# Mutations in a nanobody designed against a bacterial GNAT family acetyltransferase

The target was a bacterial GNAT family acetyltransferase.

Target sequence: MYRADGDTSTVLGAFDAERLVGTVMVGHDGHRGWVYYLAVDDRMRGTGLGQRMMAAAEDWLRANGVVKVQLMVRSGNDLVLGFYEHLGYEDANVQVRSKWLIQPTN

Starting nanobody (the binder), numbered sequentially along the chain: QVQLQESGGGLVQPGGSLRLSCAASGDVSSILGIGWYRQSPGKQRELVATINSRGKTNHVYSVKGRFTISRENAKNAWYLQMNSLKPEDTGVYYCHATSRRVEPSWGQGTQVTVSS

The predicted pose of the binder on its target:
């Protein structure tokens, strides 16, 4: 019997009763963990939900044998950088480079 | 929504063995992985071993070769087989479930005491 979850990534949901109020997409590449996306309902800001969601993502990574997690933040988003710094995330002192292998459809 | 119950703790002499059990109830289909943690008096809870939904296991260095996490094929239960126990293994052992929901599930813990 197979469960419908990915080997290397998952999406975790935060609920207020049965209403989805946050999501975090987390994965690993056999070497490092990555948080790809974190969204918190605006009404839940200031409740500590973002911190709890990151804690859950980190727990999932630990359960998969991952010892270090990384993430990327868009340039100029100082508020989000401050959030992650409060959680102990440090500047990795690298720049991200990207290339489209197949051009996206407009 | 997932409830966890540990059992199998006790008092054992150094070099002895114990097998801890973790039984899950409730929304067990949401479980993505199980971890065993332990907490010695005055210390933080620390990871011991994990098993993910595909059965891949990981053990911390201090227990590698001595402890084995496993899953019961026909039940929603997991085990931690502990061999060659040492006094430093003494502590409360907790079962932890990760799931698609953010809020984690913890058992209440079972005491393991290794003493001559």
């Amino acid at each position: 019997m197979y469960r419908a979850d990915g080997d290397t990534s998952t999406v975790l949901g935060a609920f207020d009763a049965e209403r989805l109020v946050g999501t975090v997409m987390v994965g690993h590449d056999g070497h490092r963990g990555w948080v790809y996306y974190l969204a918190v309902d605006d009404r839940m800001r200031g409740t500590g939900l973002g911190q709890r969601m990151m804690a859950a993502a980190e727990d999932w990574l630990r359960a998969n044998g991952v010892v270090k997690v990384q993430l990327m933040v868009r340039s100029g988003n100082d508020l989000v950088l401050g959030f992650y710094e409060h959680l102990g995330y440090e500047d990795a002192n690298v720049q991200v480079r990207s290339k489209w292998l197949i051009q996206p459809t407009n | 929504q997932v409830q966890l119950q540990e059992s199998g703790g006790g008092l054992v002499q150094p070099g002895g063995s114990l097998r801890l059990s973790c039984a899950a109830s409730g929304d067990v289909s949401s479980i993505l992985g199980i971890g065993w943690y332990r907490q010695s008096p005055g210390k933080q809870r620390e990871l011991v071993a994990t098993i993910n939904s595909r059965g891949k296991t990981n053990h911390v260095y201090s227990v590698k070769g001595r402890f084995t996490i496993s899953r019961e094929n026909a039940k929603n239960a997991w085990y931690l087989q502990m061999n060659s126990l040492k006094p430093e293994d003494t502590g409360v052992y907790y079962c932890h479930a990760t799931s698609r929901r953010v809020e984690p599930s913890w058992g209440q813990g079972t005491q393991v005491t290794v003493s001559s």

All structures and binding effects described here were predicted by computation, and none was measured.

## CDR3 and the target's strand

The first mutant changed N to S at position 58 and V to H at position 102. Binder N58 had rested against target G65. Binder V102 had contacted target L12, G13, A14, M53 and A56, with a backbone hydrogen bond to G13. Predicted binding dropped sharply, and no reliable complex was obtained. A polar ring may have suited this largely nonpolar site poorly, although the change at 58 could also have contributed.

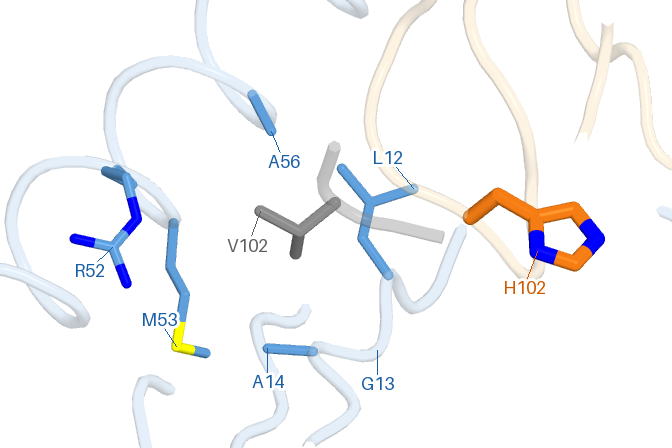
V to H at position 102, overlaid on the earlier pose near target L12, G13, A14, M53 and A56, with the old side chain gray, the new one orange and target residues blue. Throughout, dashed lines are the polar contacts of just the one model drawn; only those that persist from model to model count as bonds in the text.

The next mutant combined S to D at position 29, which had no stable target contact, with V to I at position 102, in the same nonpolar site. With both in place, predicted binding was about the same as for the baseline, which was retained. Binder I102 kept the contacts of valine and also reached target R52, while D29 remained unengaged. The site apparently had room for one more carbon.

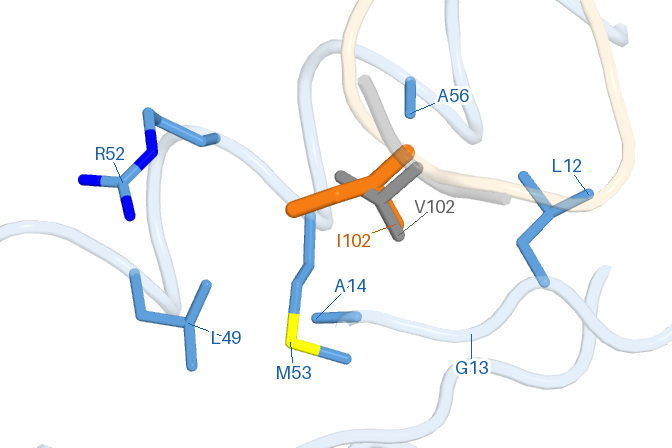
V to I at position 102, with target L12, G13, A14, R52, M53 and A56.

R to K at position 101 was paired with V to L at position 102. Binder R101 had lain against target F15, beside the site occupied by V102. For this mutant, computed affinity fell far below the baseline, and the binder could not be placed with confidence. Both mutations preserved chemical class, suggesting that side-chain shape mattered at one or both positions.

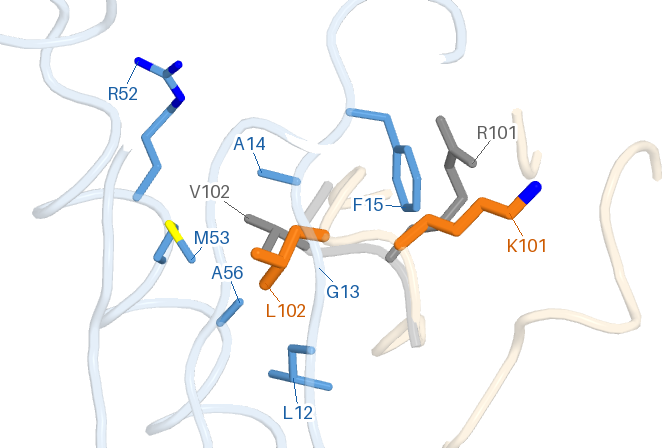
R to K at position 101 and V to L at position 102, with target L12, G13, A14, F15, M53 and A56.

Another mutant carried H to N at position 96 and R to Y at position 100. Binder H96 had touched target D59, while R100 had touched target D5 and formed a backbone hydrogen bond with target G13. Predicted binding dropped, with no dependable pose. Removing a positive charge and a titratable ring beside two aspartates may have been unfavorable.

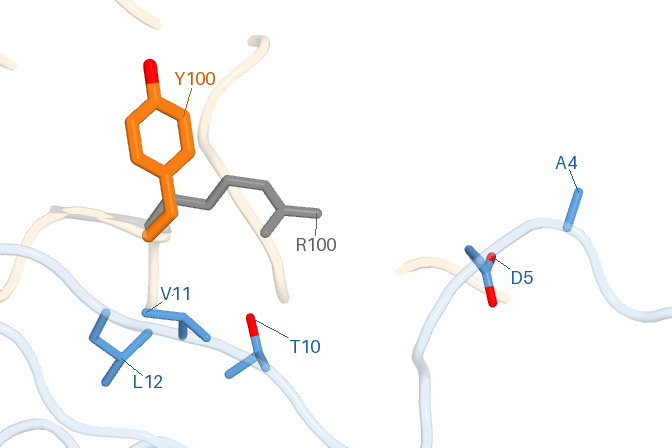
R to Y at position 100, with target D5, T10, V11 and L12.

L to F at position 32 was tested with V to M at position 102. Binder L32 had packed against target T10 and W60, and V102 had sat between the target's strand and helix. Modelled binding was much weaker than for the baseline, and no convincing complex emerged. Both replacements were hydrophobic but larger, so either may have crowded its site.

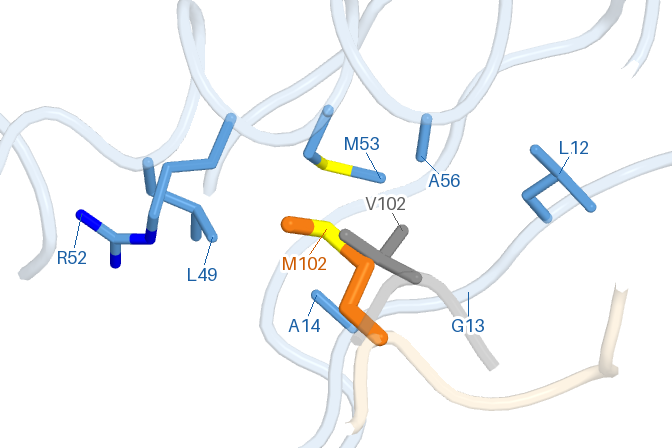
V to M at position 102, with target L12, G13, A14, M53 and A56.

T to F at position 98 was combined with R to L at position 101. The original residues had contacted target D59 and F15, respectively. Predicted affinity fell steeply relative to the baseline, and the pose was uncertain. A phenyl ring may have been too bulky against the helix, or leucine may have been a poor substitute for the long, charged arginine.

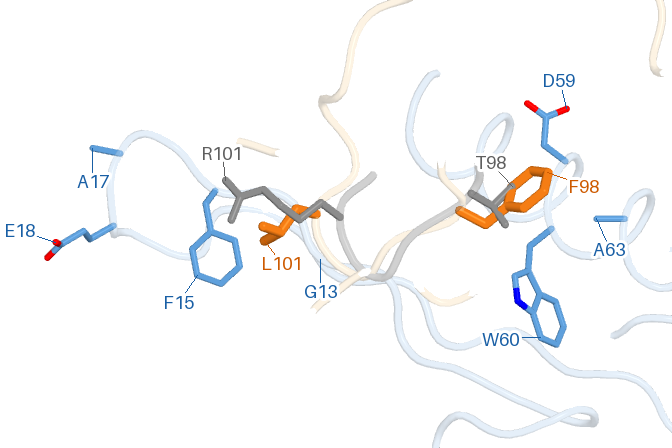
T to F at position 98 and R to L at position 101, with target F15, E18, D59 and W60.

## CDR1, CDR2 and the target's helix and loops

The following mutant changed G to A at position 33 and R to H at position 54. Binder G33 had made no stable contact, whereas R54 had formed a salt bridge with target D7. Predicted binding rose, and this mutant became the baseline. Binder H54 lay against target D7 and hydrogen bonded to it, A33 grazed target A63, and T98 gained contact with target W60. A neutral hydrogen bond may have sufficed at D7, and alanine may have steadied CDR1, but their effects were not separated.

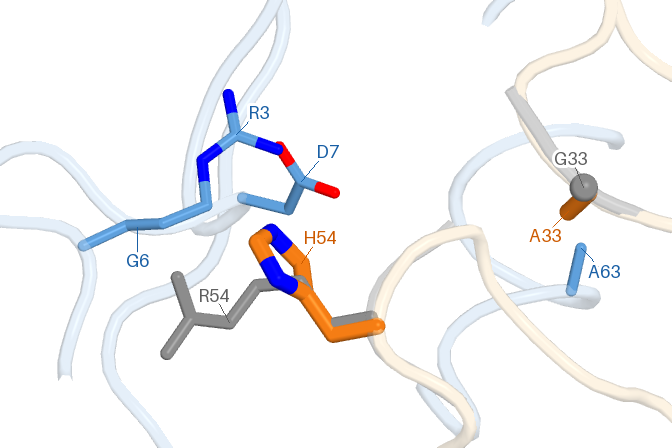
G to A at position 33 and R to H at position 54, with target R3, G6, D7 and A63.

T to L at position 50 was paired with N to T at position 52. Binder T50 had packed against target A63, and N52 had hydrogen bonded to target N64. With these mutations, binding was predicted to be far weaker than for the baseline, and no trustworthy pose was found. Leucine may have crowded the end of the helix, or the shorter threonine may have failed to reach N64.

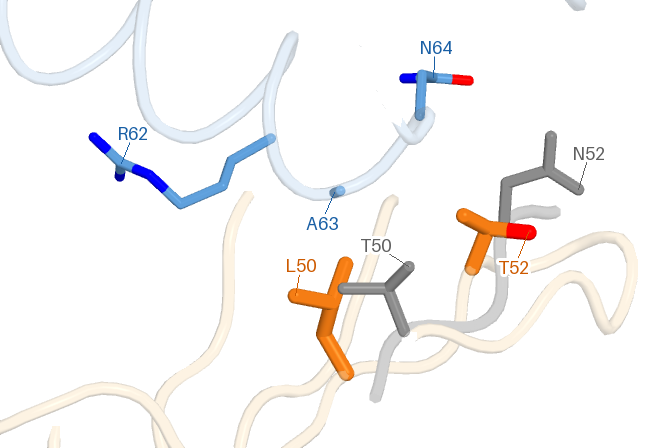
T to L at position 50 and N to T at position 52, with target R62, A63 and N64.

Next came L to T at position 32 and N to G at position 58. Binder L32 had rested on target W60, while N58 had only brushed target A63, N64 and G65. Computed affinity fell far below the baseline, without a credible complex. Threonine would offer the tryptophan less nonpolar surface, and glycine could have loosened the binder's backbone.

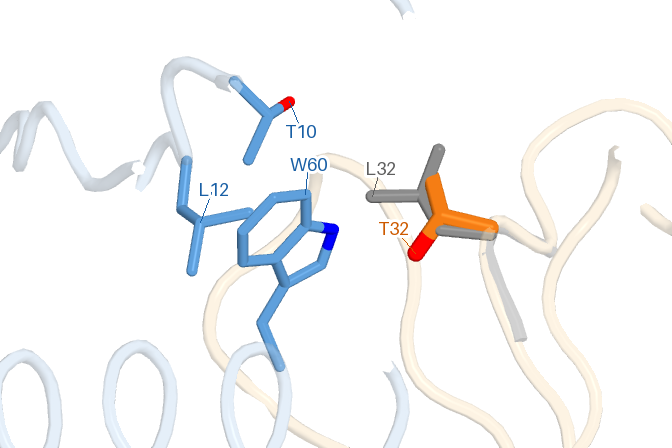
L to T at position 32, with target T10, L12 and W60.

## CDR3 and CDR2 across the helix and strand

One mutant combined T to I at position 98 with P to S at position 104. Binder T98 had contacted target W60, and P104 had no lasting contact. Predicted binding rose, and both mutations were carried forward. Binder I98 packed against target D59 and W60, and S104 lightly touched target R52. Binder Y37 gained a hydrogen bond to target D59 and H54 one to the backbone of target G6, although N52 lost its bond to target N64 and H96 its contact with D59. Isoleucine plausibly covered the helix better while keeping threonine's branched shape, though the serine may also have helped.

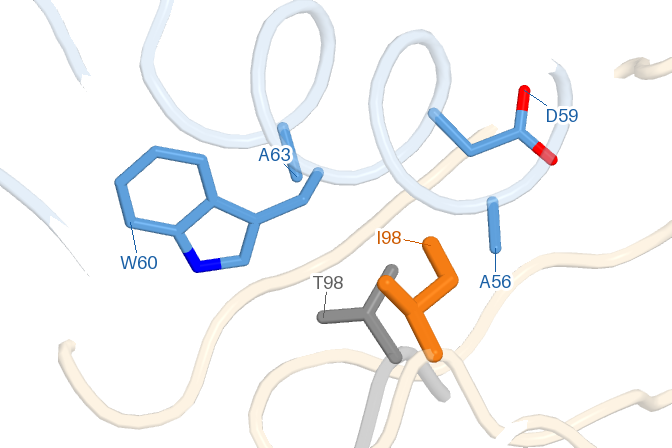
T to I at position 98, with target A56, D59, W60 and A63.

I to E at position 98 was then tested with R to W at position 100. Binder I98 had covered target D59 and W60, and R100 had bonded through its backbone to target G13. Modelled binding was far weaker than for the baseline, and the binder had no well-defined placement. Glutamate would put a negative charge beside D59, and tryptophan may have disturbed the backbone pairing.

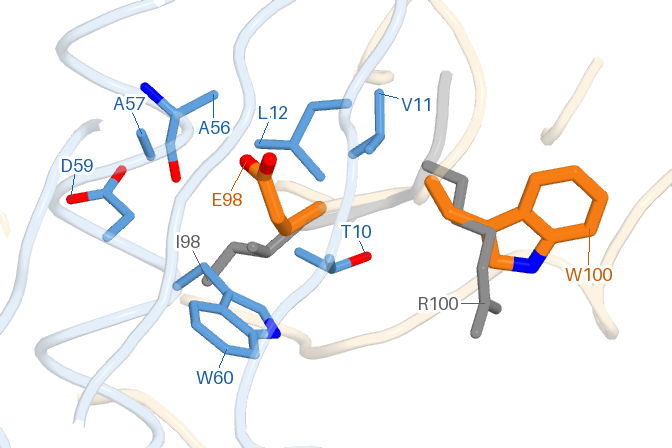
I to E at position 98 and R to W at position 100, overlaid on the earlier pose near target T10, V11, L12, D59 and W60.

T to N at position 50 accompanied R to F at position 101. The old residues had packed against target A63 and F15, respectively. Predicted affinity fell relative to the baseline. Binder F101 still contacted target F15, but N50 only grazed target A63. Binder N52 regained its bond to target N64, while Y37, H54 and K56 lost hydrogen bonds to target D59, G6 and N64, respectively. These scattered changes suggested a small, unfavorable shift of the whole binder.

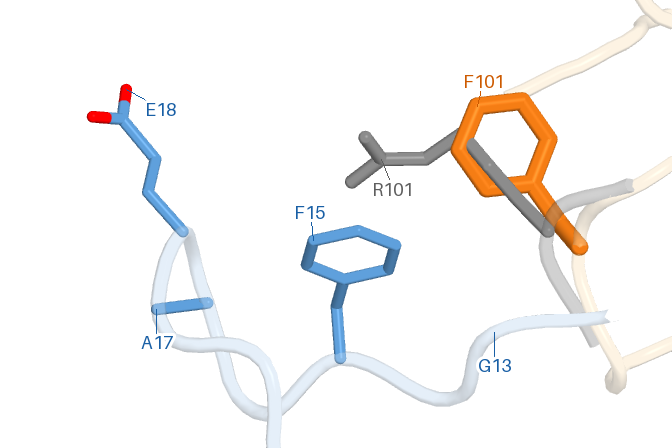
R to F at position 101, with target G13, F15, A17 and E18.

The next mutant changed N to H at position 52 and K to N at position 56. Binder N52 had lightly touched target A63 and N64, and K56 had hydrogen bonded to the backbone of N64. Predicted binding dropped. Binder H52 packed against target A63 and bonded to N64, but N56 made only marginal contact with A63, and H54 lost its hold on target G6. The gains at 52 apparently did not offset these losses.

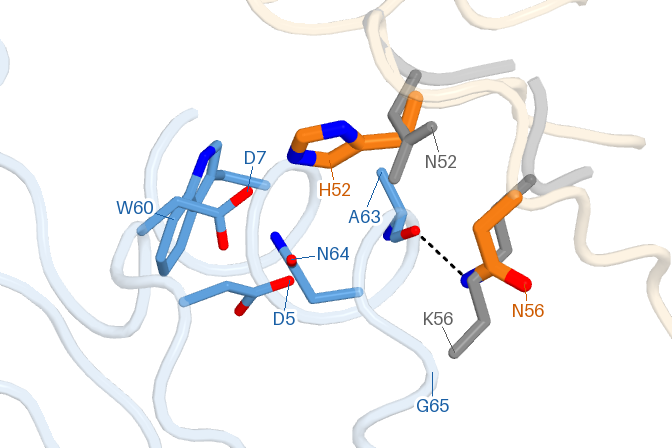
N to H at position 52 and K to N at position 56, with target D7, A63, N64 and G65.

## CDR1 at the periphery

A single mutation, S to N at position 30, altered a binder residue with no stable target contact. With it in place, predicted binding was stronger than for the baseline, and it was adopted. Binder N30 made no stable contact either, and H54 ceased to touch target D5. The contacts did not explain the gain.

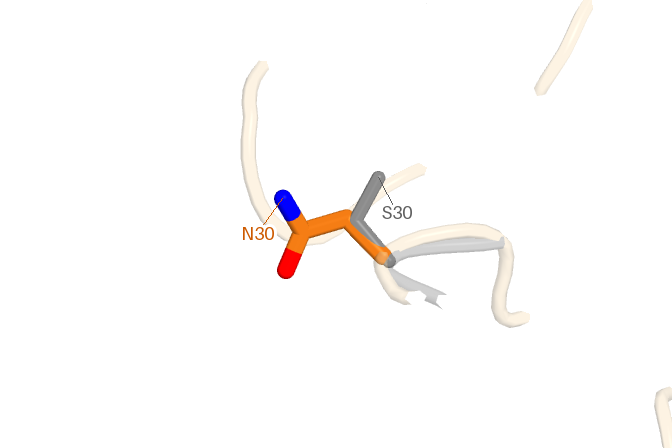
S to N at position 30, with no target residue near enough to be drawn.

## CDR3 along the strand and CDR2 at the helix end

N to T at position 58 was combined with V to I at position 102. Binder N58 had hydrogen bonded to the backbone of target R62 and A63. Binder V102 had contacted target G13, A14 and A56, with its backbone bond to G13. Computed affinity rose, and this mutant became the baseline. Binder T58 packed against target A63 instead, while I102 kept valine's contacts and added target L12 and M53. Fuller packing may have helped, but the earlier mutant containing I102 had stayed level, so any benefit probably depended on the accompanying mutations.

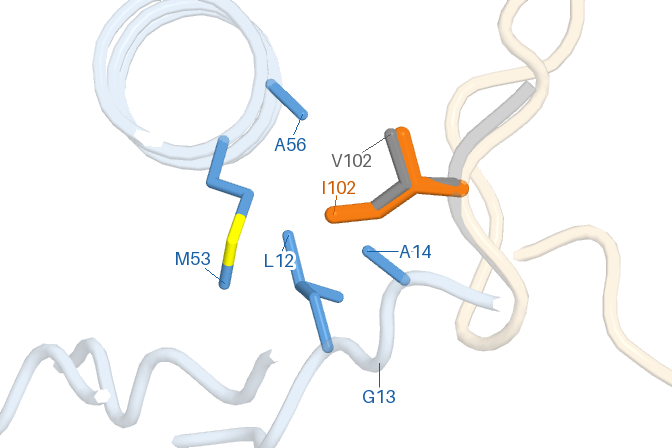
V to I at position 102, with target L12, G13, A14, M53 and A56.

R to Y at position 100 was paired with I to L at position 102. Both original residues had formed backbone hydrogen bonds with target G13, and I102 had filled the adjoining nonpolar site. Predicted binding dropped sharply, and no reliable pose remained. Each replacement had already appeared in a weaker mutant. Unlike valine and isoleucine, leucine lacks a branch next to the backbone, a feature that favors strand conformations and may have mattered here.

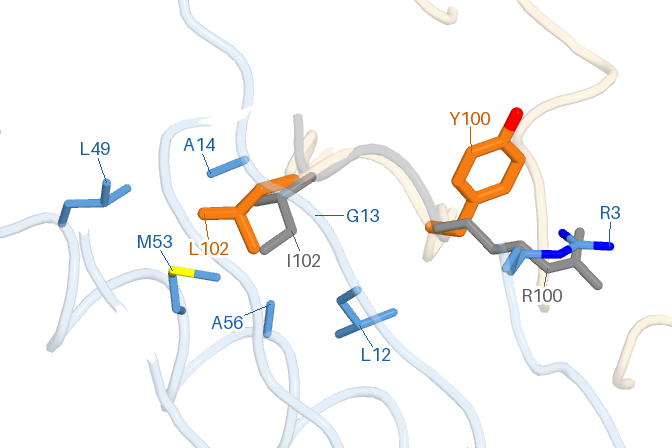
R to Y at position 100 and I to L at position 102, with target R3, L12, G13, A14, M53 and A56.

Two starting residues were restored by I to V at position 102 and S to P at position 104. Binder I102 had contacted target L12, G13, A14, M53 and A56, while S104 had no stable contact. Modelled binding was weaker than for the baseline. Binder V102 kept the backbone bond and its packing against target G13 and A56 but lost the rest, and P104 remained unengaged. A less completely filled site was a plausible cause, although proline could also have constrained the loop.

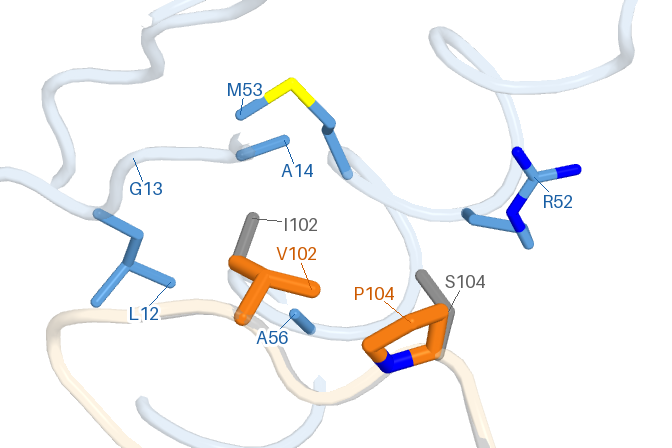
I to V at position 102 and S to P at position 104, with target L12, G13, A14, R52, M53 and A56.

K to Q at position 56 was tested with R to W at position 101. Binder K56 had lain against target N64. Binder R101 had packed against target F15, bonded to the backbone of target A17 and formed a salt bridge with target E18. Predicted affinity fell relative to the baseline. Binder W101 contacted target G13 and F15 but lost both polar interactions, and Q56 had no stable contact. Arginine probably suited this site because it offered both a nonpolar stem and a charged tip.

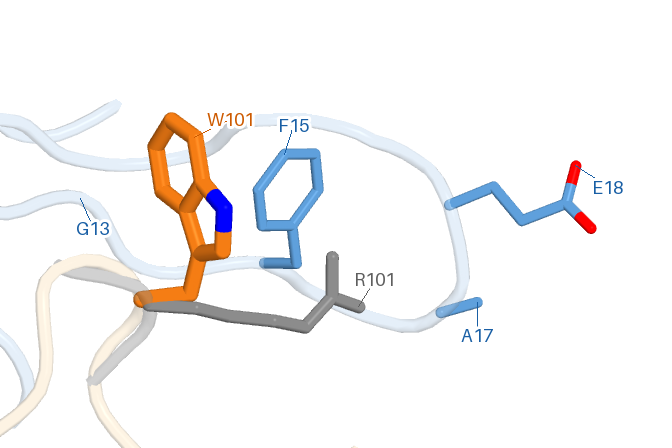
R to W at position 101, with target G13, F15, A17 and E18.

S to L at position 99 replaced a binder residue that had only brushed target L12. Predicted binding dropped. Binder L99 touched L12 no more closely. Although binder N52 gained a hydrogen bond to target N64, L32 lost contact with target T10, and Y37 lost its packing and hydrogen bond with target D59. The larger side chain may have displaced its neighbors without adding useful surface.

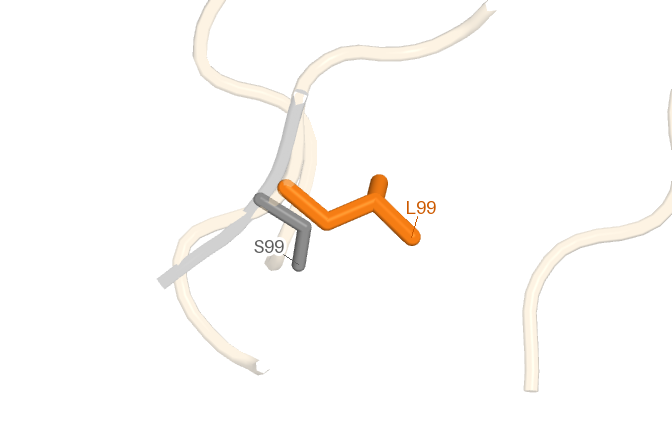
S to L at position 99, with no target residue near enough to be drawn.

## The resulting design and the target's preferences

The best design carried S to N at position 30, G to A at 33, R to H at 54, N to T at 58, T to I at 98, V to I at 102 and P to S at 104. It was predicted to bind far better than the starting nanobody, with a confidently modelled interface.

Final sequence: QVQLQESGGGLVQPGGSLRLSCAASGDVSNILAIGWYRQSPGKQRELVATINSHGKTTHVYSVKGRFTISRENAKNAWYLQMNSLKPEDTGVYYCHAISRRIESSWGQGTQVTVSS

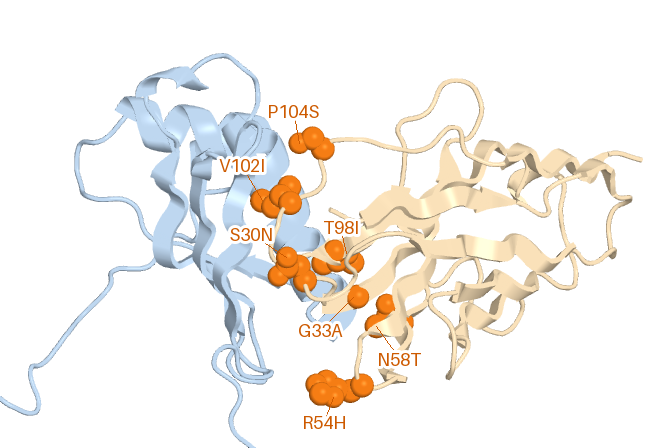
The whole final complex, with the target pale blue, the binder pale orange and the side chains that differ from the start as orange spheres.

The predictions favored a CDR3 that paired with the target's strand, with backbone hydrogen bonds from binder R100 and I102 to target G13. Position 102 was best served by a hydrophobic residue branched next to the backbone, with isoleucine spanning target L12, A14, M53 and A56. At 101, arginine combined packing on target F15 with polar bonds to target A17 and E18.

Along the helix, the predictions favored medium-sized aliphatic residues, binder L32 and I98, against target W60, and compact threonines at 50 and 58 against target A63. Binder K56 lay against target N64, and framework L47 against target R62. Two target aspartates took hydrogen bonds, D59 from binder Y37 and D7 from binder H54.

The predictions disfavored H, L or M at 102, aromatic residues at 100, replacement of R101, F or E at 98, F or T at 32, and replacement of T50, N52 or K56. All of these were tested in pairs, so their individual costs remained uncertain. Only leucine at 99 was disfavored in isolation, suggesting that this position should stay small.